# Variants of an antibody Fv against a Bacteroidota cytoplasmic protein

Target, a cytoplasmic protein from Bacteroidota (possibly one domain of it): MAYLEHAHKASSSHRAEMEDSTSCGCFYCLATFTPIEIVEWIDEPNGGETAICPKCGIDSVLSSKYPIADPIFLREMNAYWF

Starting Fv, with VH and VL each numbered sequentially: VH: QVQLQESGPGLVKPSETLSLTCTVSGFKVNPPLVHWVRQAPGKGLEWLGVIWGNRKQEYNTPFTSRLTISVDTSKNQFSLKLSSVTAADTAVYYCARIAKEDGWHWGQGTLVTVSS VL: EIVLTQSPDFQSVTPKEKVTITCRASQSDEGNFHWYQQKPDQSPKLLIKHVSIFMSGIPSRFSGSGSGTDFTLTINSLEAEDAATYYCQQEDGFRWTFGQGTKLEIK

Backbone model:
Amino acid sequence: MAYLEHAHKASSSHRAEMEDSTSCGCFYCLATFTPIEIVEWIDEPNGGETAICPKCGIDSVLSSKYPIADPIFLREMNAYWF
Amino acid sequence: QVQLQESGPGLVKPSETLSLTCTVSGFKVNPPLVHWVRQAPGKGLEWLGVIWGNRKQEYNTPFTSRLTISVDTSKNQFSLKLSSVTAADTAVYYCARIAKEDGWHWGQGTLVTVSS
Amino acid sequence: EIVLTQSPDFQSVTPKEKVTITCRASQSDEGNFHWYQQKPDQSPKLLIKHVSIFMSGIPSRFSGSGSGTDFTLTINSLEAEDAATYYCQQEDGFRWTFGQGTKLEIK
Repeated sequence: MAYLEHAHKASSSHRAEMEDSTSCGCFYCLATFTPIEIVEWIDEPNGGETAICPKCGIDSVLSSKYPIADPIFLREMNAYWF
Repeated sequence: QVQLQESGPGLVKPSETLSLTCTVSGFKVNPPLVHWVRQAPGKGLEWLGVIWGNRKQEYNTPFTSRLTISVDTSKNQFSLKLSSVTAADTAVYYCARIAKEDGWHWGQGTLVTVSS
Repeated sequence: EIVLTQSPDFQSVTPKEKVTITCRASQSDEGNFHWYQQKPDQSPKLLIKHVSIFMSGIPSRFSGSGSGTDFTLTINSLEAEDAATYYCQQEDGFRWTFGQGTKLEIK
């Protein structure tokens, strides 16, 4: 529970983290992709920018700081939040 | 808690434009993302289109010439306009939203009848 | 582009029986496949997302399976309240496609 909530918080205001990452994962559509594929960002009211998933349009993107290569992790995030 | 509510005129004359609003309440819309789906009486679900991100839209192919979907984020309102309607456009119209904070939500639907 | 074909279109069933509904997609898009239940005069209700993930509050008698282009919704011991129309849905990027629906009635 706490880890999934930690990961969710990391899915916002994270542009520097995304750009330093080698891969990204979306916990809505369960796709993985590279940071270069992110072409749309949301400006957050309290500062920072949040990636929009290039595959599905949901702002549920995580960097490789989280275990996005593990399909169980992405499915657990999906089940918990969606 | 998030709620979606469709609203519109209920009755539209043939050849005119059907206009609907979907109001999102319970928290601020960000990103603005709403799908529109309709269901003719006794028929299946038909996806119309979606708006997301920085006002990008995608429409189901049969509707590309007649359909416009838009958003007013200051009012948390999404709009649908379908031009040149016929009786075949009579349906219950739904809006639906998916958000990482609270998941999947459908409105209750609003019936629009196209009749003289 | 993507077409979803459900089978059967209609089935009249006895309570306690096992019911199987299939959905065939014209293109493979594994993991972006969902099932809905719709009762008369109600909005569609999402039952199962991403093939086999249950939504909160869905009875355990429902299950989803499949891969590639062939997907199945199973009701292991039908209850009277399960009489409804069932739709499969596929997401292809930002686009949604629905199957034509399967209506279940109780004998």

All structures and outcomes here are predictions, with no experimental measurements behind them.

## 1. VH D102A

VH D102A is expected to leave affinity about the same. Neither aspartate nor alanine at this CDR-H3 position keeps a steady contact with the target, so the carboxylate appears dispensable. The starting design is kept.

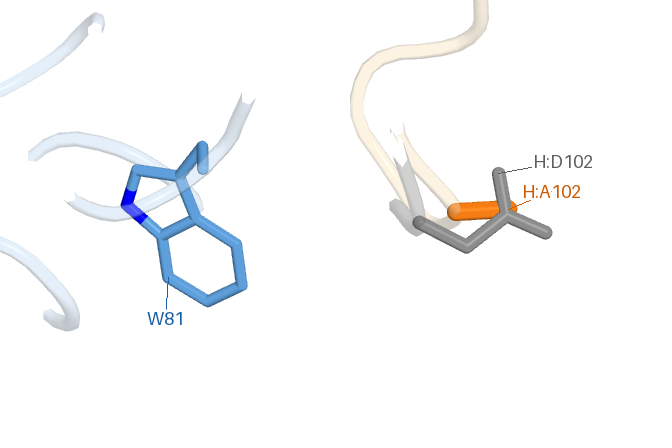
VH D102A near target W81, with the old side chain in gray, the new one in orange and target residues in blue. Here and below, any dashes link polar atoms that lie close in one sampled model; the text follows the consensus of the predictions, so the two can differ.

## 2. VL G93T

The VL G93T mutant is roughly level with the start by the score. Glycine in CDR-L3 only grazes target K55 and C56, and threonine grazes K55 alone. Elsewhere, VH N54 loses its hydrogen bonds to target E40 at no evident net cost. The edit is dropped.

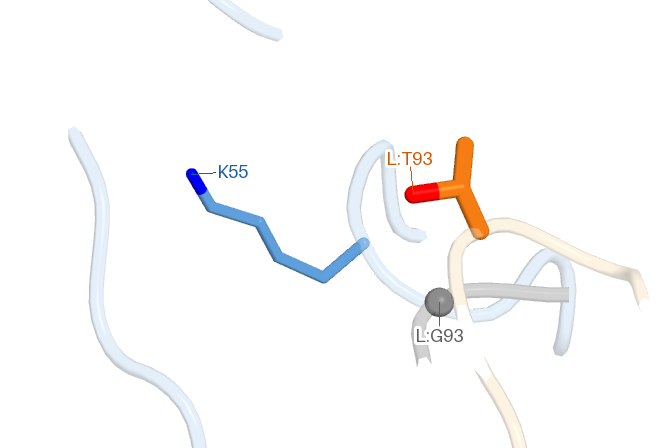
VL G93T beside target K55.

## 3. VH W52K

VH W52K is expected to enhance affinity. The CDR-H2 tryptophan only brushes target E40 and G57, whereas lysine forms a salt bridge with E40. A flexible, positive side chain probably suits this acidic strand residue better than a bulky ring does. Although VH P31 loses its packing against target I42 and D59, this mutant becomes the best design so far.

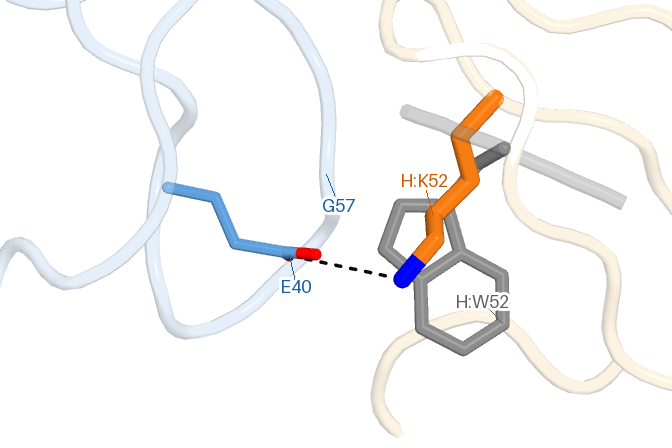
VH W52K with target E40 and G57.

## 4. VH K100M

By the score, VH K100M is far inferior to the best design so far. The CDR-H3 lysine packs against target H8, F27, D59, S60 and F82, hydrogen-bonds to H8, S11, S12 and D59, and forms a salt bridge with D59. Methionine keeps most of the packing and reaches target W81, but makes none of these polar contacts. Their loss is the likely cause, and lysine stays.

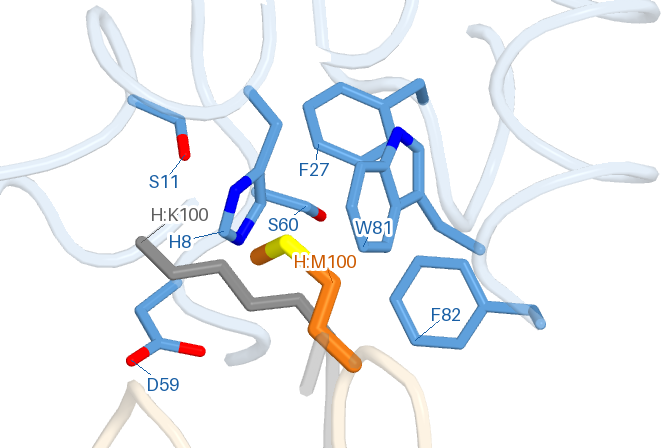
VH K100M among target H8, S11, F27, D59, S60, W81 and F82.

## 5. VL N32Y

Predicted affinity hardly changes with VL N32Y. The CDR-L1 asparagine rests against target C29, and the larger tyrosine also reaches K55. Meanwhile, VL K49 loses a hydrogen bond to the backbone of target N78, which may offset the added packing. The edit is not kept.

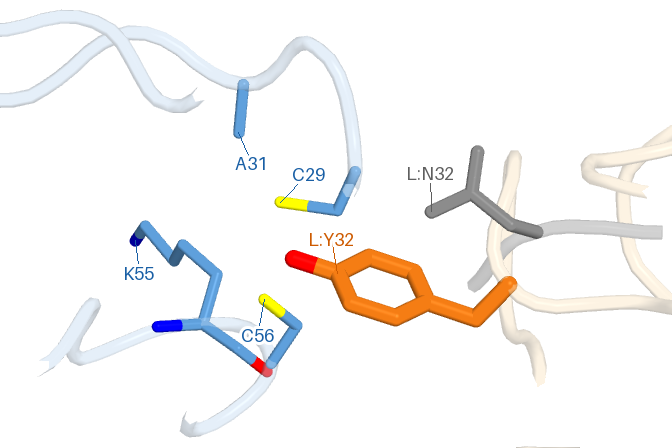
VL N32Y with target C29, A31, K55 and C56.

## 6. VL E30L

VL E30L scores about the same as the best design so far. In this pose, neither glutamate nor leucine holds a contact with the target from this CDR-L1 position, and packing elsewhere shows both gains and losses. Glutamate remains.

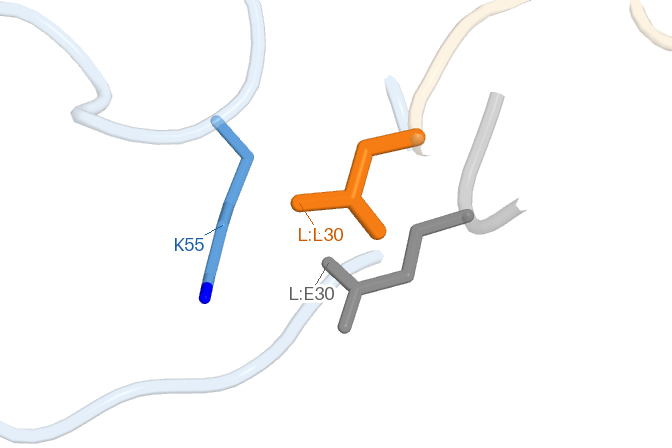
VL E30L near target K55.

## 7. VL H34F

With VL H34F, affinity is expected to stay much as it is. Both rings lie at the fringe of target Y28, and no other contact changes. Histidine's polar nitrogens seem to contribute little at this CDR-L1 site, but phenylalanine offers no advantage and is set aside.

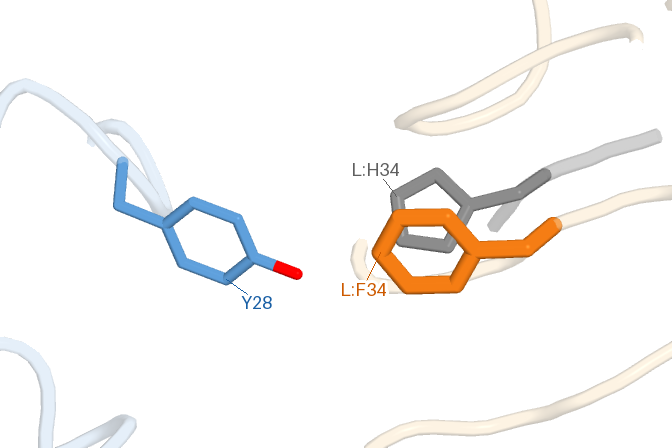
VL H34F beside target Y28.

## 8. VH K100L

VH K100L is expected to reduce affinity. Leucine lies against target H8, F27, D59, W81 and F82, but loses lysine's hydrogen bonds and its salt bridge with D59. The salt bridges from VH K52 and VH K56 to target E40 also disappear. As with methionine, hydrophobic packing seems a poor substitute for the charged amine, so lysine is retained.

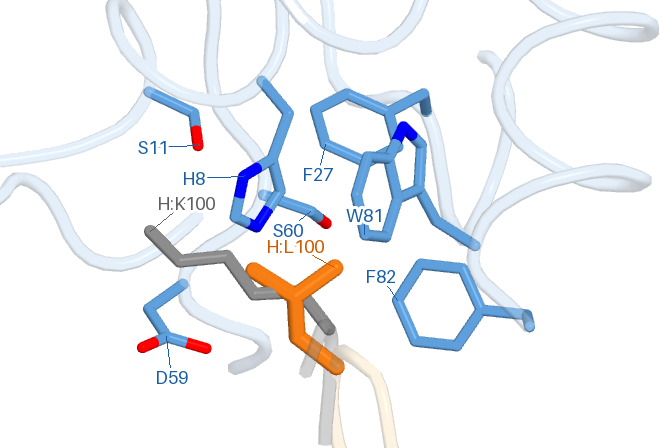
VH K100L among target H8, S11, F27, D59, S60, W81 and F82.

## 9. VL F94Y

The score puts VL F94Y about even with the best design so far. Phenylalanine in CDR-L3 contacts target C56 and G57, while tyrosine contacts I52 and G57 and hydrogen-bonds to the G57 backbone. Losses elsewhere, including the salt bridge from VH K56 to target E40, may cancel this gain. The edit is not carried forward.

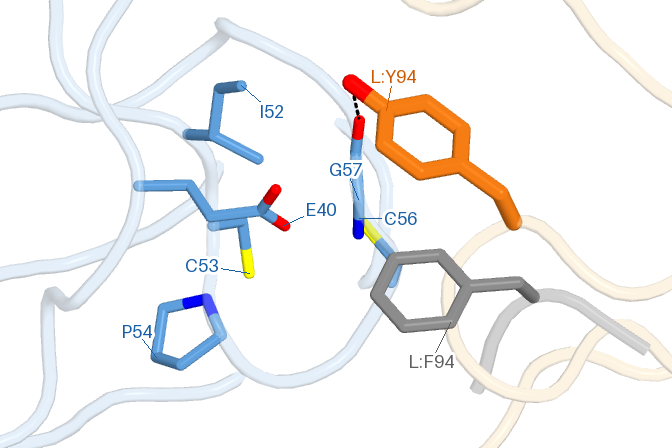
VL F94Y with target E40, I52, C53, P54, C56 and G57.

## 10. VH K56R and VH K100R

Together, VH K56R and VH K100R give a mutant that is inferior by the score. In CDR-H2, VH R56 loses the salt bridge that lysine makes with target E40. VH R100 still pairs with target D59, but gives up the hydrogen bonds to S11 and S12 and the packing against F27, S60 and F82. Both edits conserve charge and both lose contacts, so this mutant cannot apportion the cost. Neither is kept.

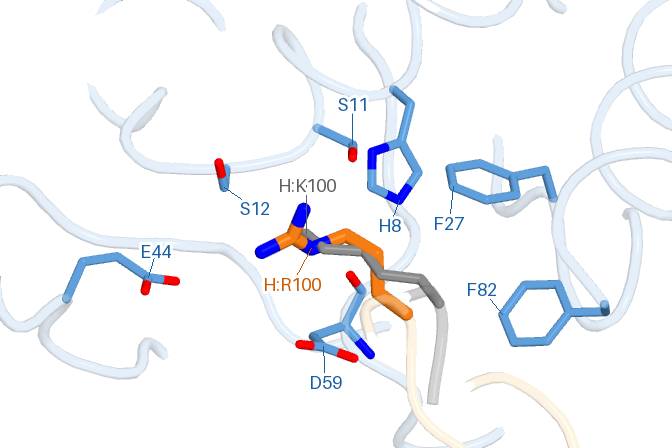
VH K100R among target H8, S11, S12, F27, E44, D59 and F82.

## 11. VL I53N

Little change in affinity is expected from VL I53N. The CDR-L2 isoleucine leans on R75 in a target helix, while asparagine finds no lasting partner. That packing appears to matter little, and the best design so far stands.

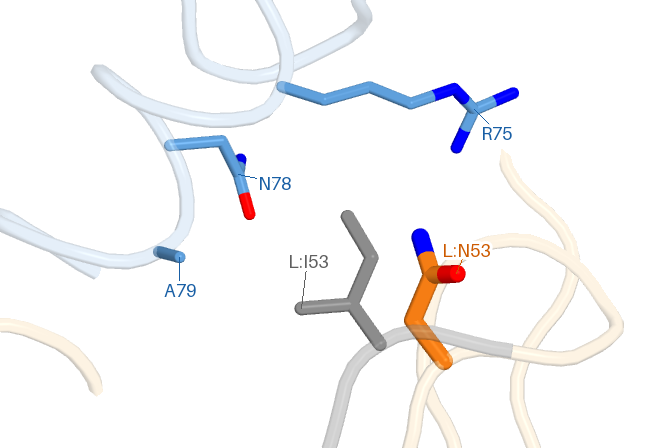
VL I53N near target R75, N78 and A79.

## 12. VH P32G

VH P32G is superior by the score. Neither residue at this CDR-H1 position makes a steady contact with the target, so direct contacts do not explain the gain. Glycine may let the loop settle in a way that rigid proline prevents, and the loss of a close like-charge approach between VH E101 and target D59 could also help. The edit joins VH W52K in the best design so far.

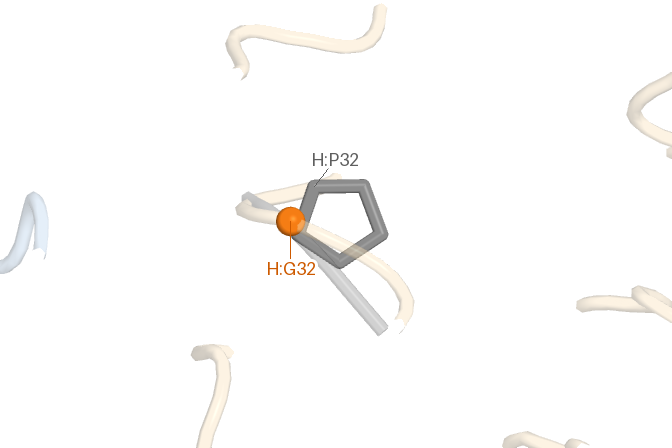
VH P32G, with no target residue close enough to be drawn.

## 13. VL G31I

VL G31I makes no clear difference to predicted affinity. Glycine in CDR-L1 has no steady contact, and isoleucine only skims target C29 and L30, probably burying too little surface to matter. Glycine stays.

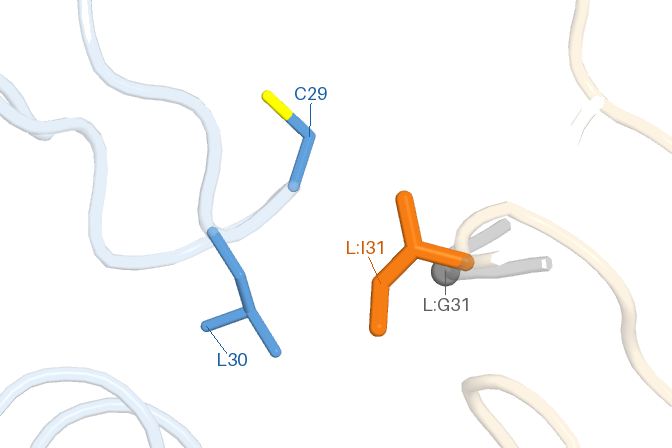
VL G31I beside target C29 and L30.

## 14. VH I98E

The VH I98E edit is expected to reduce affinity. Isoleucine in CDR-H3 sits against a hydrophobic patch formed by target Y28, I58 and F82. Glutamate keeps only Y28, to which it adds a hydrogen bond. The pose also shifts, and VH K52 loses its salt bridge with target E40. A carboxylate is probably a poor match for this nonpolar surface, and the edit is discarded.

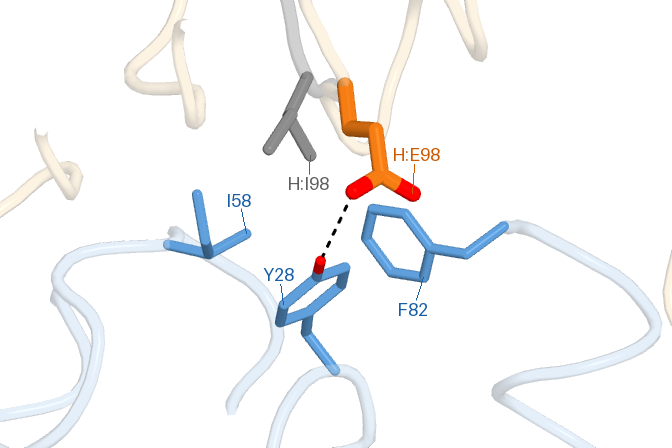
VH I98E with target Y28, I58 and F82.

## 15. VH G53F and VH G103Y

The mutant combining VH G53F and VH G103Y is inferior by the score. In CDR-H2, phenylalanine packs against target I42 and I52, where glycine only grazes I42. In CDR-H3, glycine lightly touches target W81 and F82, and tyrosine just F82. The salt bridge from VH K52 to target E40 is lost. Either ring might disturb a loop that relies on glycine's small size or flexibility, but their effects cannot be separated. Both glycines remain.

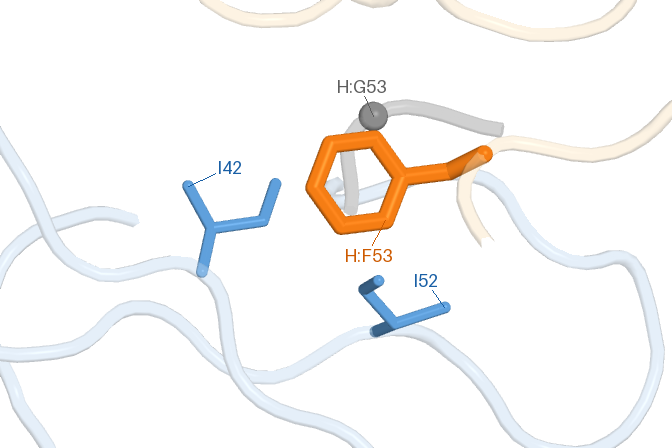
VH G53F beside target I42 and I52.

## 16. VH K100R

On its own, VH K100R is expected to reduce affinity greatly. Arginine preserves the salt bridge with target D59, but again loses the hydrogen bonds to S11 and S12 and the packing against S60 and F82. Positive charge alone therefore seems insufficient: the site probably fits lysine's compact amine better than a broad, flat guanidinium group. The edit is rejected.

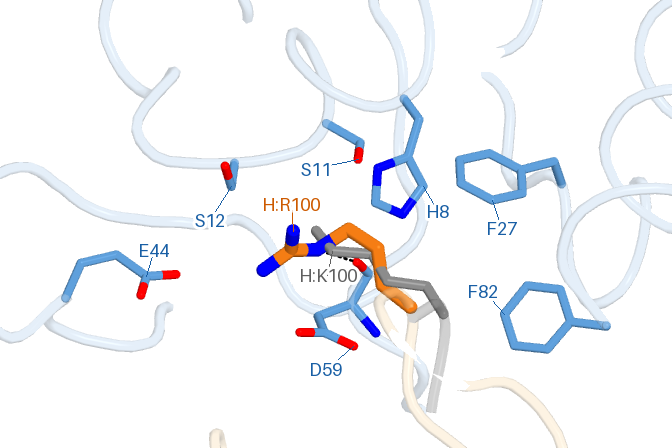
VH K100R with target H8, S11, S12, F27, E44, D59 and F82.

## 17. VH N30R and VL F94L

Pairing VH N30R with VL F94L is expected to enhance affinity. In CDR-H1, asparagine has no steady contact, whereas arginine forms salt bridges with target E44 and D59. In CDR-L3, leucine keeps phenylalanine's contact with target C56 and exchanges G57 for Y28.

The pose shifts as well: VH L33 meets target Y28, and VH K52 leaves target E40 to rest against C56. The new salt bridges are a plausible source of the gain, but neither edit can be credited alone. Both enter the best design so far.

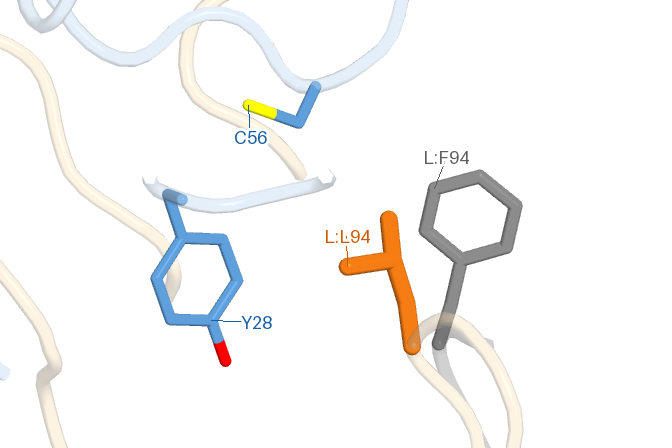
VL F94L with target Y28 and C56, the old binder laid onto the new pose.

## 18. VH R30Y

Compared with the best design so far, VH R30Y is inferior by the score. Tyrosine loses both of arginine's salt bridges and only brushes target E44. The pose shifts, with VH K52 and VH N54 returning to target E40. Since VL L94 is unchanged, this suggests that VH R30 helps hold the newer pose by linking target E44 and D59. Arginine is kept.

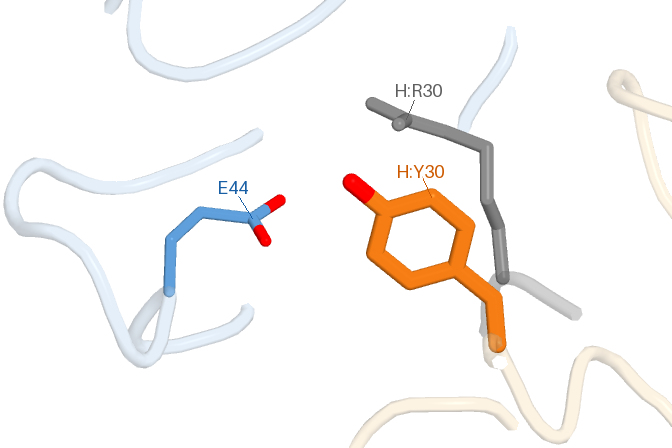
VH R30Y near target E44, the old binder laid onto the new pose.

## The final design and what the target wants

The best design overall is mutant 17, which carries VH N30R, VH P32G, VH W52K and VL F94L. It is far superior to the start by the score, and its interface is predicted with confidence.

Final Fv: VH: QVQLQESGPGLVKPSETLSLTCTVSGFKVRPGLVHWVRQAPGKGLEWLGVIKGNRKQEYNTPFTSRLTISVDTSKNQFSLKLSSVTAADTAVYYCARIAKEDGWHWGQGTLVTVSS VL: EIVLTQSPDFQSVTPKEKVTITCRASQSDEGNFHWYQQKPDQSPKLLIKHVSIFMSGIPSRFSGSGSGTDFTLTINSLEAEDAATYYCQQEDGLRWTFGQGTKLEIK

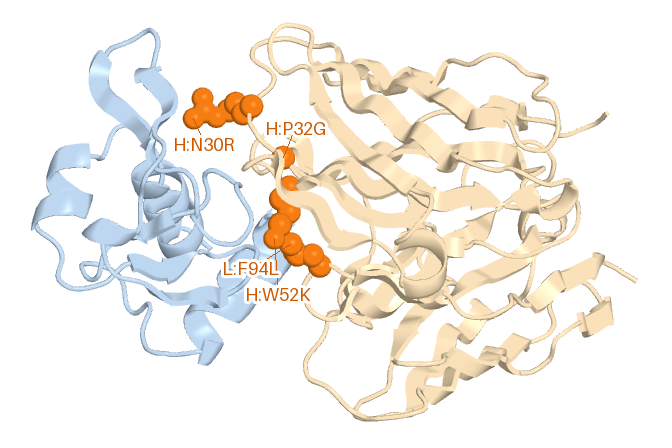
The whole final complex, with the target in pale blue, the binder in pale orange and the side chains that differ from the start as orange spheres.

The predictions favor well-placed positive charges facing the target's acidic residues. The clearest preference is for lysine at VH 100, which pairs with target D59, hydrogen-bonds to S11 and packs among H8, F27, S60 and F82. Arginine at VH 30 spans target E44 and D59. Lysine is preferred to tryptophan at VH 52, although in the final pose it lies against target C56, and VH R55 supplies the salt bridge to target E40.

They also favor a hydrophobic side chain at VH 98, where isoleucine covers target Y28 and F82. VH L33 and VL L94 extend the packing across target Y28 and C56. Glycine is preferred to proline at VH 32, perhaps for flexibility. The VL positions edited singly appear tolerant, at least in the earlier pose.

The predictions argue against methionine, leucine or even arginine at VH 100, glutamate at VH 98, tyrosine in place of VH R30, and aromatic rings at VH 53 and VH 103 together.